The target was an AraC family transcriptional regulator from Cytophagales, possibly a single domain of the protein.

Target sequence: MGRTNPLNAKVKEVAGCSTTAHINERLLAEAKLLLTHTDWPIADIADRLGFEYTSYFTSFFKKHTATTPLAFRRAPLAVAMVLSCLPLTGRANSG

Starting minibinder sequence: PSRNDRLIAALQAAIPIVIENHALPVVEEVFRMVARKLGQVENAGPPSSRRAAAERRQTIRTLRAILRALRRRIEELEREERAANQ

Modelled complex:
């Protein structure tokens, strides 16, 4: 029923062989570069990489990196935000 | 888990992404942010309770470990940059 994913066929065509791990490694590397070096919308990155649907790209990316494309792009900002929330100390002196 | 535990966990989730995937200028900026925070925590007044002391120790240990990882990555990226320029 949910077998409408032509991506594997398209990716194998480009590589010319059944080296799925190698193809996925290159695709993942390109995704990471676009996420960190451009401001392209996630959908445009998915299109550039040959994903028929953005959700397929998001699922692929999360499967291989354990994080969404947006969270991956935003990791340096997330560090800054979390650091600003860590207590310095003096305010804990009330206890 | 405490609020401090959740903040520590969030750092531990984000830092590997920065280390593995972001360019040298970004990793250096993150290093400076973490180093600044560590200095602030280390130079603050004494903790007012046993719980605050424990949380400070955990924060210091975590930030120090993160700085070591970031420094190793910066050195790695600097080597790669020099090799690519030769």
């Amino acid at each position: 029923m949910g077998r409408t994913n032509p991506l594997n066929a398209k990716v194998k065509e480009v590589a010319g062989c059944s080296t799925t791990a190698h193809i996925n490694e290159r695709l993942l590397a390109e995704a990471k570069l676009l996420l960190t070096h451009t401001d392209w919308p996630i959908a445009d990155i998915a299109d550039r990489l040959g994903f028929e649907y953005t959700s397929y790209f998001t699922s692929f990316f999360k499967k291989h990196t354990a994080t969404t494309p947006l969270a991956f792009r935003r990791a340096p900002l997330a560090v800054a935000m979390v650091l600003s929330c860590l207590p310095l100390t003096g305010r804990a002196n009330s206890g | 888990p405490s609020r401090n535990d959740r903040l520590i966990a969030a750092l531990q989730a984000a830092i590997p992404i920065v280390i593995e995937n972001h360019a040298l200028p970004v990793v250096e900026e993150v290093f400076r942010m973490v180093a600044r925070k560590l200095g602030q925590v280390e130079n603050a007044g004494p903790p007012s309770s046993r719980r605050a002391a424990a949380e400070r120790r955990q924060t210091i240990r975590t930030l120090r470990a993160i700085l070591r990882a970031l420094r190793r990555r910066i050195e790695e990226l600097e080597r790669e940059e020099r090799a690519a320029n030769q």

All structures and effects on binding below are a prediction model's informed estimates, and none was measured.

## Mutant 1: I17L and Q40E

The edits I17L and Q40E lowered computed binding relative to the starting design, which remained the baseline. In the binder's first helix, Leu17 lay against target Thr67, Phe72 and Ala75, just as Ile17 had. In the second helix, Gln40 had rested on target Leu88, whereas Glu40 only grazed target Thr89. Binder Asn4 also gained contact with target Pro87. Either the altered branching at position 17 or the loosened contact at 40 could have been responsible.

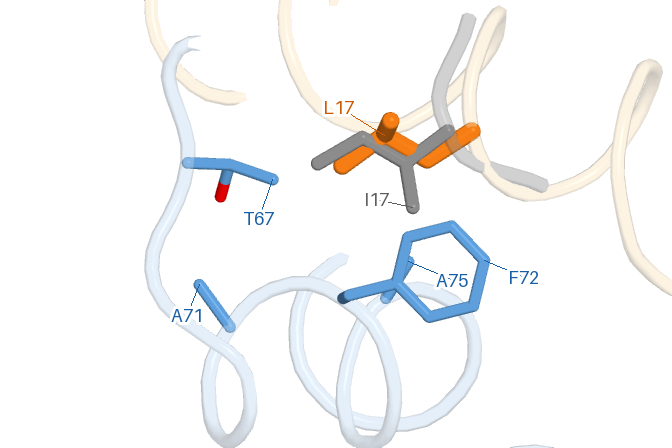
I17L near target Thr67, Ala71, Phe72 and Ala75, with the old side chain in gray, the new one in orange and target residues in blue. The close-ups each come from a single predicted structure, whose polar contacts are dashed; a bond that most other predictions lack is treated as absent in the text.

## Mutant 2: K37L

With K37L, computed binding went up. Lys37, in the binder's second helix, had hydrogen-bonded to the backbone of target Leu83 and Leu86 and lain against those residues and Leu88. Leu37 gave up the hydrogen bonds and the Leu88 contact but stayed against Leu83 and Leu86. A nonpolar side chain plausibly suited these leucines, since it avoids the cost of drawing a charged group away from water.

Neighboring contacts shifted too. Binder Ala14 met target Ala75, and binder Val30 and Met33 reached target Val79, while binder Leu11 left target Leu83 and binder Ile15 left target Val79. This mutant became the baseline.

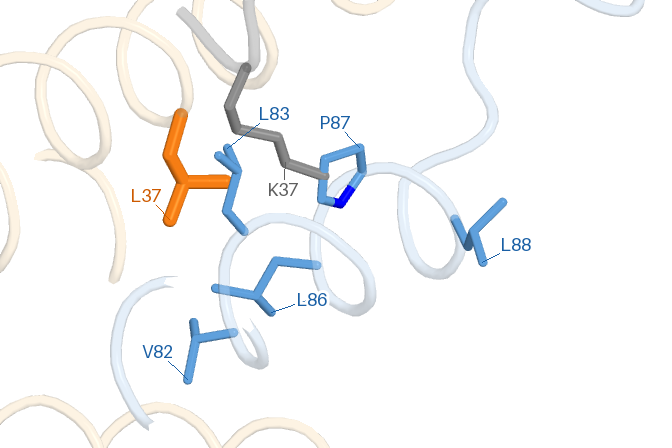
K37L beside target Leu83, Leu86 and Leu88.

## Mutant 3: N4D, L7R and I17V

The predicted effect of N4D, L7R and I17V, all in the binder's first helix, was negative. Leu7 had sat against target Val82, Cys85 and Leu86. Arg7 kept the Cys85 and Leu86 contacts but traded packing on Val82 for a hydrogen bond to its backbone. Val17 touched target Thr67 and Ala75, where Ile17 had touched Ala71 and Ala75. Position 4 stayed marginal, its faint contact moving from target Leu86 to Arg91. A charge on a hydrophobic patch and a shorter side chain at 17 were both plausible costs, and none of the edits was kept.

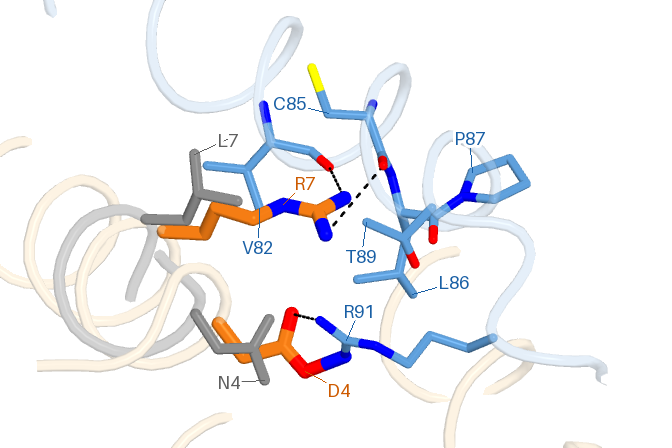
L7R and N4D near target Val82, Cys85, Leu86 and Arg91.

## Mutant 4: R3E and H22M

Computed binding fell sharply with R3E and H22M, and the baseline was unchanged. The complex could not be modelled reliably, so the new contacts were unknown. Binder Arg3 had made no consistent contact with the target. His22, in the loop after the first helix, had hydrogen-bonded to the backbone of target Phe72 and rested against Phe72 and Pro76. Methionine's side chain cannot donate such a bond, which made H22M the likelier cause, although it was not tested alone.

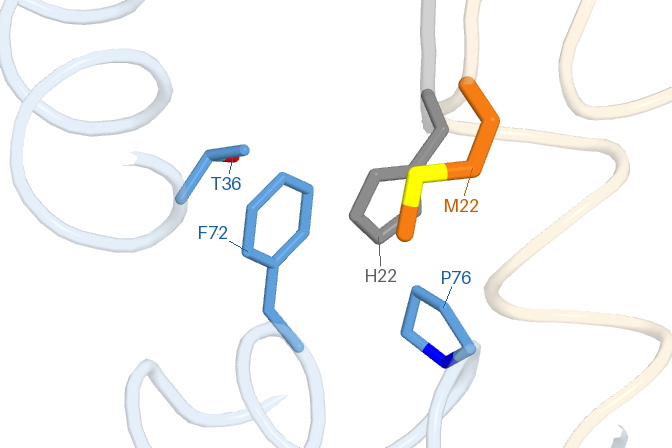
H22M with target Thr36, Phe72 and Pro76.

## Mutant 5: N4H and Q40E

Together, N4H and Q40E had a positive predicted effect, and both entered the baseline. Binder His4 only brushed target Leu86, as Asn4 had, and the faint contact at binder position 40 moved from target Leu83 to Leu88. Binder Leu11 and Ile15 regained target Leu83 and Val79, respectively, while binder Val30 lost target Val79 and binder Met33 lost target Val79 and Leu83. These exchanges did not clearly explain the gain. Q40E had also been part of the unfavorable first mutant, so its own contribution remained uncertain.

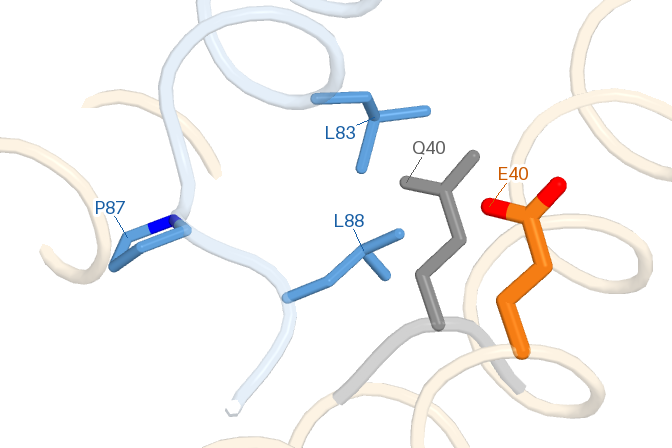
Q40E near target Leu83, Pro87 and Leu88.

## Mutant 6: L37K

The reversion L37K brought computed binding down. Binder Lys37 recovered its hydrogen bonds to the backbone of target Leu83 and Leu86 but lost the contact Leu37 had by then made with target Leu88. Elsewhere, binder Ile17, His22 and Val30 gained target Phe72, Thr36 and Pro76, respectively. Binder Ile8 left target Leu86, His22 stopped packing on target Phe72, and the backbone of binder Asn21 lost its hydrogen bond to target Lys32. As in mutant 2, the hydrogen bonds of Lys37 apparently did not outweigh leucine's nonpolar fit in this background. Leu37 was retained.

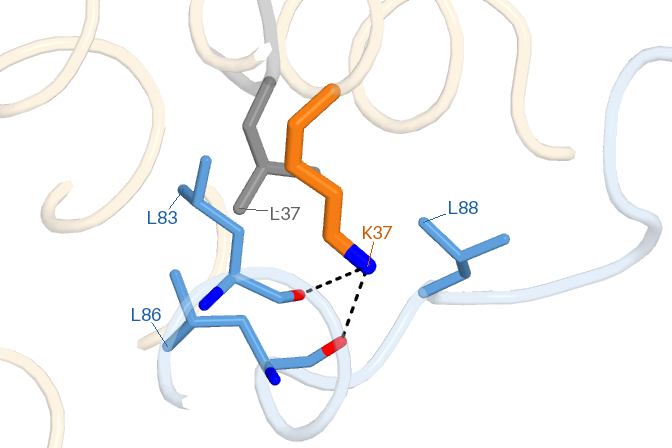
L37K against target Leu83, Leu86 and Leu88.

## Mutant 7: L11I, H22L and L37W

The combination of L11I, H22L and L37W had a strongly negative predicted effect and gave no dependable model of the complex. Each edit altered an established contact: binder Leu11 with target Val79 and Leu83, binder His22 with target Phe72 and Pro76, and binder Leu37 with target Leu83, Leu86 and Leu88. Leu22, like Met22 earlier, lacked histidine's hydrogen-bonding ring. Tryptophan's bulk or isoleucine's branching near the backbone might also have disturbed the fit, and the causes could not be separated. All were discarded.

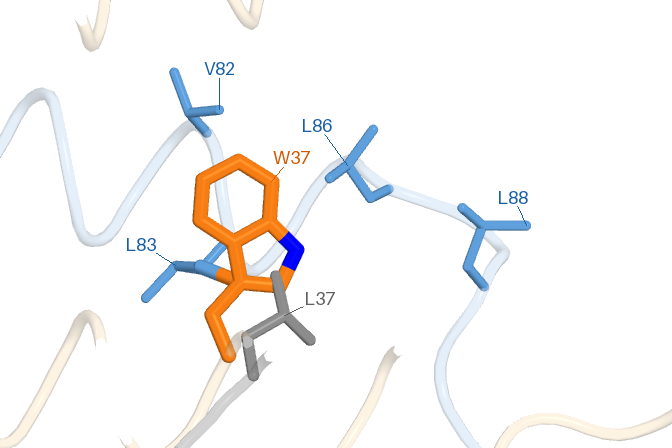
L37W with target Val82, Leu83, Leu86 and Leu88.

## Mutant 8: V18F

V18F alone sent computed binding steeply down, and the binder could no longer be placed with confidence. Val18, in the first helix, had fitted against target Ala75 and Pro76. These compact residues let a partner helix approach closely, probably leaving too little room for a phenyl ring. Valine stayed.

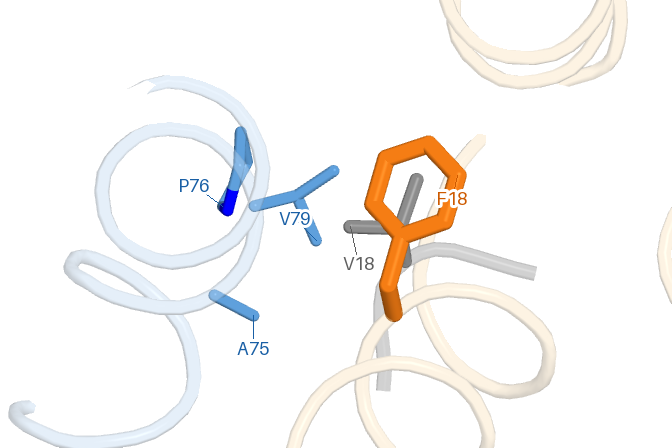
V18F with target Ala75, Pro76 and Val79.

## Mutant 9: N21H

For N21H, the predicted effect was negative. Asn21, at the end of the binder's first helix, had lain against target Phe72 and hydrogen-bonded through its own backbone to target Lys32. His21 preserved these interactions, and it also packed on target Thr65 and hydrogen-bonded to that residue's backbone. The added contacts did not account for the decline, and the edit was dropped.

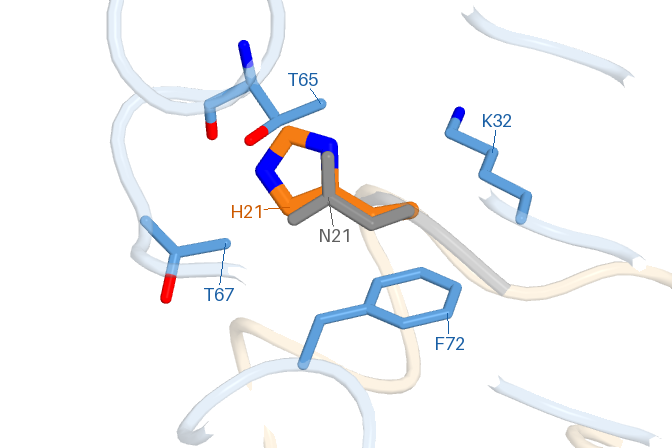
N21H near target Lys32, Thr65, Thr67 and Phe72.

## Mutant 10: I15M

A large drop in computed binding followed I15M, with no trustworthy bound structure. Ile15, in the binder's first helix, had rested on target Val79. Methionine is also hydrophobic but is longer, unbranched and more flexible, so this position appeared to depend on isoleucine's shape as well as its nonpolar character. The baseline kept Ile15.

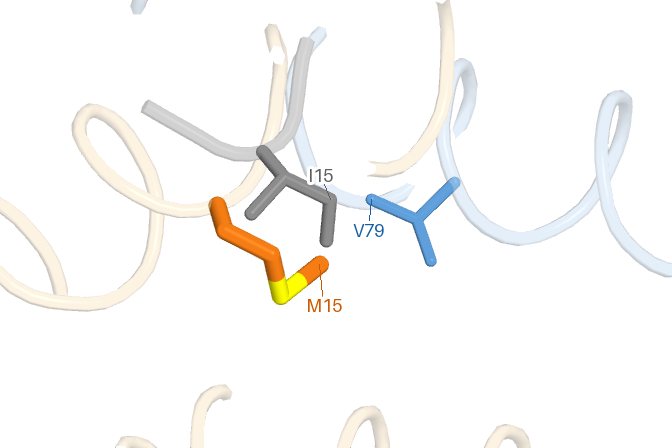
I15M beside target Val79.

## Mutant 11: P16R, E29K and L37K

Computed binding rose with P16R, E29K and L37K, and all three were carried into the baseline. Binder positions 16 and 29, in the first and second helices, had no consistent target contact before or after. Lys37 hydrogen-bonded to the backbone of target Leu83 and Leu86 and, this time, also preserved the packing on Leu83, Leu86 and Leu88. Binder Ile17 gained target Thr67, binder Val30 gained target Pro76 and Val79, and binder Ile8 left target Leu86.

Because L37K alone had been unfavorable on the same baseline, the gain probably depended on one or both accompanying edits. Removing a proline can regularize a helix, and both edits made the binder more positively charged, but neither explanation was isolated.

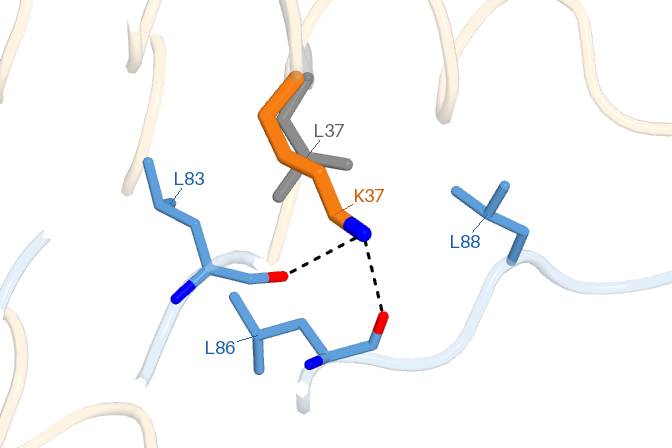
L37K alongside target Leu83, Leu86 and Leu88.

## Mutant 12: L7M, N21V and M33H

The edits L7M, N21V and M33H reduced computed binding and were not adopted. Binder Met7 held on to target Cys85 and Leu86 but lost Val82. Binder Val21 reproduced the contacts of Asn21 with target Lys32, Thr65 and Phe72. In the second helix, His33 lost the contact Met33 had made with target Ala80 and only skimmed target Leu83. Binder Ala14 gained target Ala75. Reduced packing on Val82, also seen with Arg7, was one possible cause.

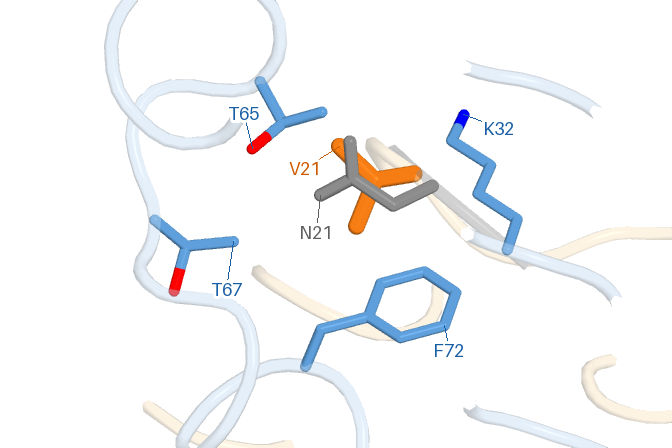
N21V near target Lys32, Thr65, Thr67 and Phe72.

## Mutant 13: A14L and I17M

A14L and I17M, both in the binder's first helix, had a negative predicted effect. Leu14 pressed against target Ala78 and Val79, which Ala14 had only grazed. Met17 kept target Thr67 and Ala75 but exchanged Ala71 for Phe72. Meanwhile, binder Leu11 moved from target Val79 to Val82, and binder Val18 lost target Ala75 and Pro76. The new side chains may have nudged the helix out of its close fit. Neither was kept.

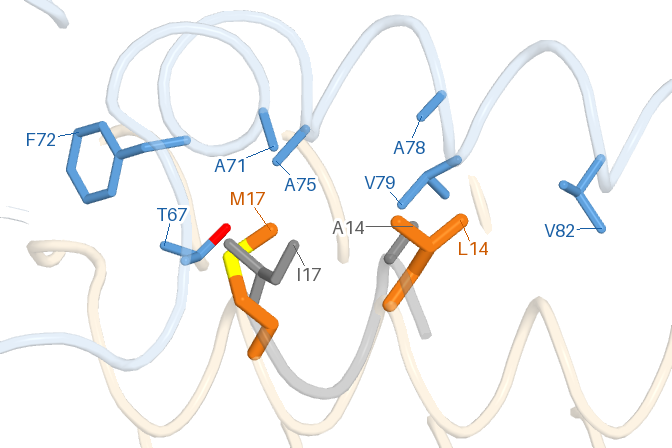
I17M and A14L with target Thr67, Ala71, Phe72, Ala75, Ala78 and Val79.

## Mutant 14: N21T and A52T

Computed binding went down with N21T and A52T, leaving the baseline in place. Binder Thr21 retained the backbone hydrogen bond to target Lys32 and the contact with target Phe72 but lost target Thr65. In the third helix, Thr52 made a glancing contact with target Thr89, where Ala52 had made no consistent one. The loss of Thr65 was not a sufficient explanation, since His21 and Val21 had both touched it in mutants that also declined.

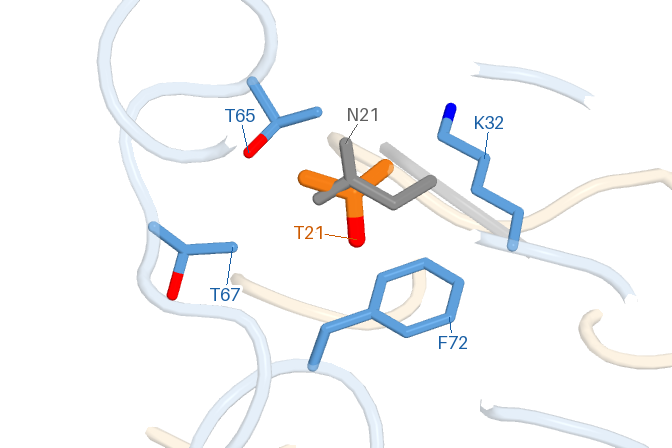
N21T near target Lys32, Thr65, Thr67 and Phe72.

## Mutant 15: E40R

The charge reversal E40R was negative in its predicted effect. Binder Arg40 lay against target Leu88 as Glu40 had, and binder Ile8 gained target Leu86, so the contacts offered no clear reason. Glutamate may have better suited the charge of its surroundings, which included binder Lys37 about one helical turn away. Glu40 was retained.

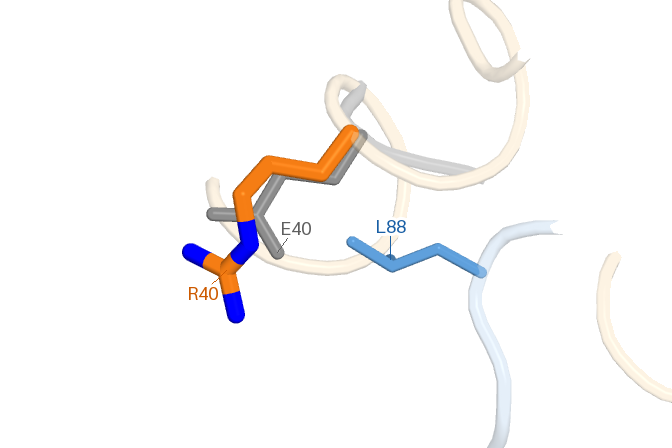
E40R beside target Leu88.

## Mutant 16: I17A

I17A caused a large fall in computed binding and was rejected. Binder Ile17 had spanned target Thr67, Ala71 and Ala75, whereas Ala17 scarcely reached Ala75. This single edit suggested that the position needed enough nonpolar bulk to cover that surface. Size was perhaps not the only requirement, as the mutants carrying leucine, valine or methionine here had also declined, though always alongside other edits.

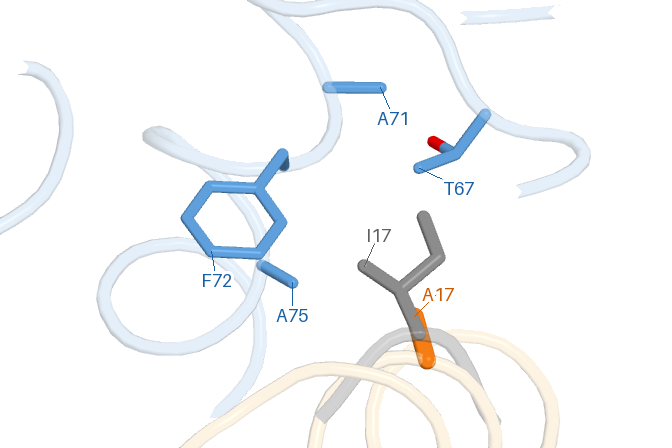
I17A with target Thr67, Ala71, Phe72 and Ala75.

## Mutant 17: M33S

With M33S, computed binding was essentially unchanged, and the baseline kept methionine. Binder Ser33 gave up the contact with target Ala80 and only brushed target Leu83. The packing of Met33 on Ala80 therefore seemed to contribute little, which also made its loss a less likely explanation for mutant 12.

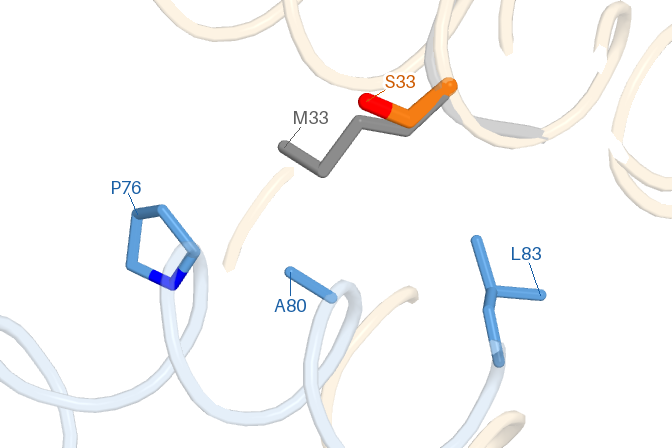
M33S near target Pro76, Ala80 and Leu83.

## Final design

Mutant 11 was the best design overall, with a confidently modelled interface and computed binding far above that of the start. It carried N4H, P16R, E29K and Q40E, while position 37 had returned to its original lysine.

Final sequence: PSRHDRLIAALQAAIRIVIENHALPVVEKVFRMVARKLGEVENAGPPSSRRAAAERRQTIRTLRAILRALRRRIEELEREERAANQ

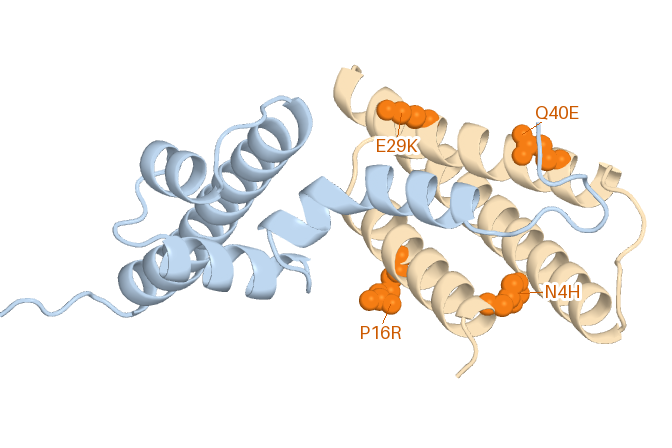
The final complex, with the target in pale blue, the binder in pale orange and side chains that differ from the start as orange spheres.

## What the predictions favored

The predictions favored a closely fitted, mostly hydrophobic binder surface along the target helix from Ala71 to Cys85 and the loop after it. Single edits gave the clearest evidence in the binder's first helix: isoleucine at 15 against target Val79, a substantial nonpolar side chain at 17 over target Thr67, Ala71 and Ala75, and a compact valine at 18 against target Ala75 and Pro76. Combined edits gave weaker support for leucines at 7 and 11 on the target stretch from Val79 to Leu86, a small residue at 14, and histidine at 22 to bond with the backbone of target Phe72. No replacement improved on binder Asn21.

In the second helix, Val26 and Val30 lay against target Pro76 but were never varied, and position 33 tolerated serine. At binder position 37, facing target Leu83, Leu86 and Leu88, leucine was preferred in direct comparisons, although lysine served in the best design together with Arg16 and Lys29. Glutamate was preferred to arginine at 40.

The predictions argued most strongly against an aromatic ring at 18, truncation at 17, methionine at 15 and, less conclusively, a nonpolar replacement for His22. Extra contacts alone did not ensure higher computed binding.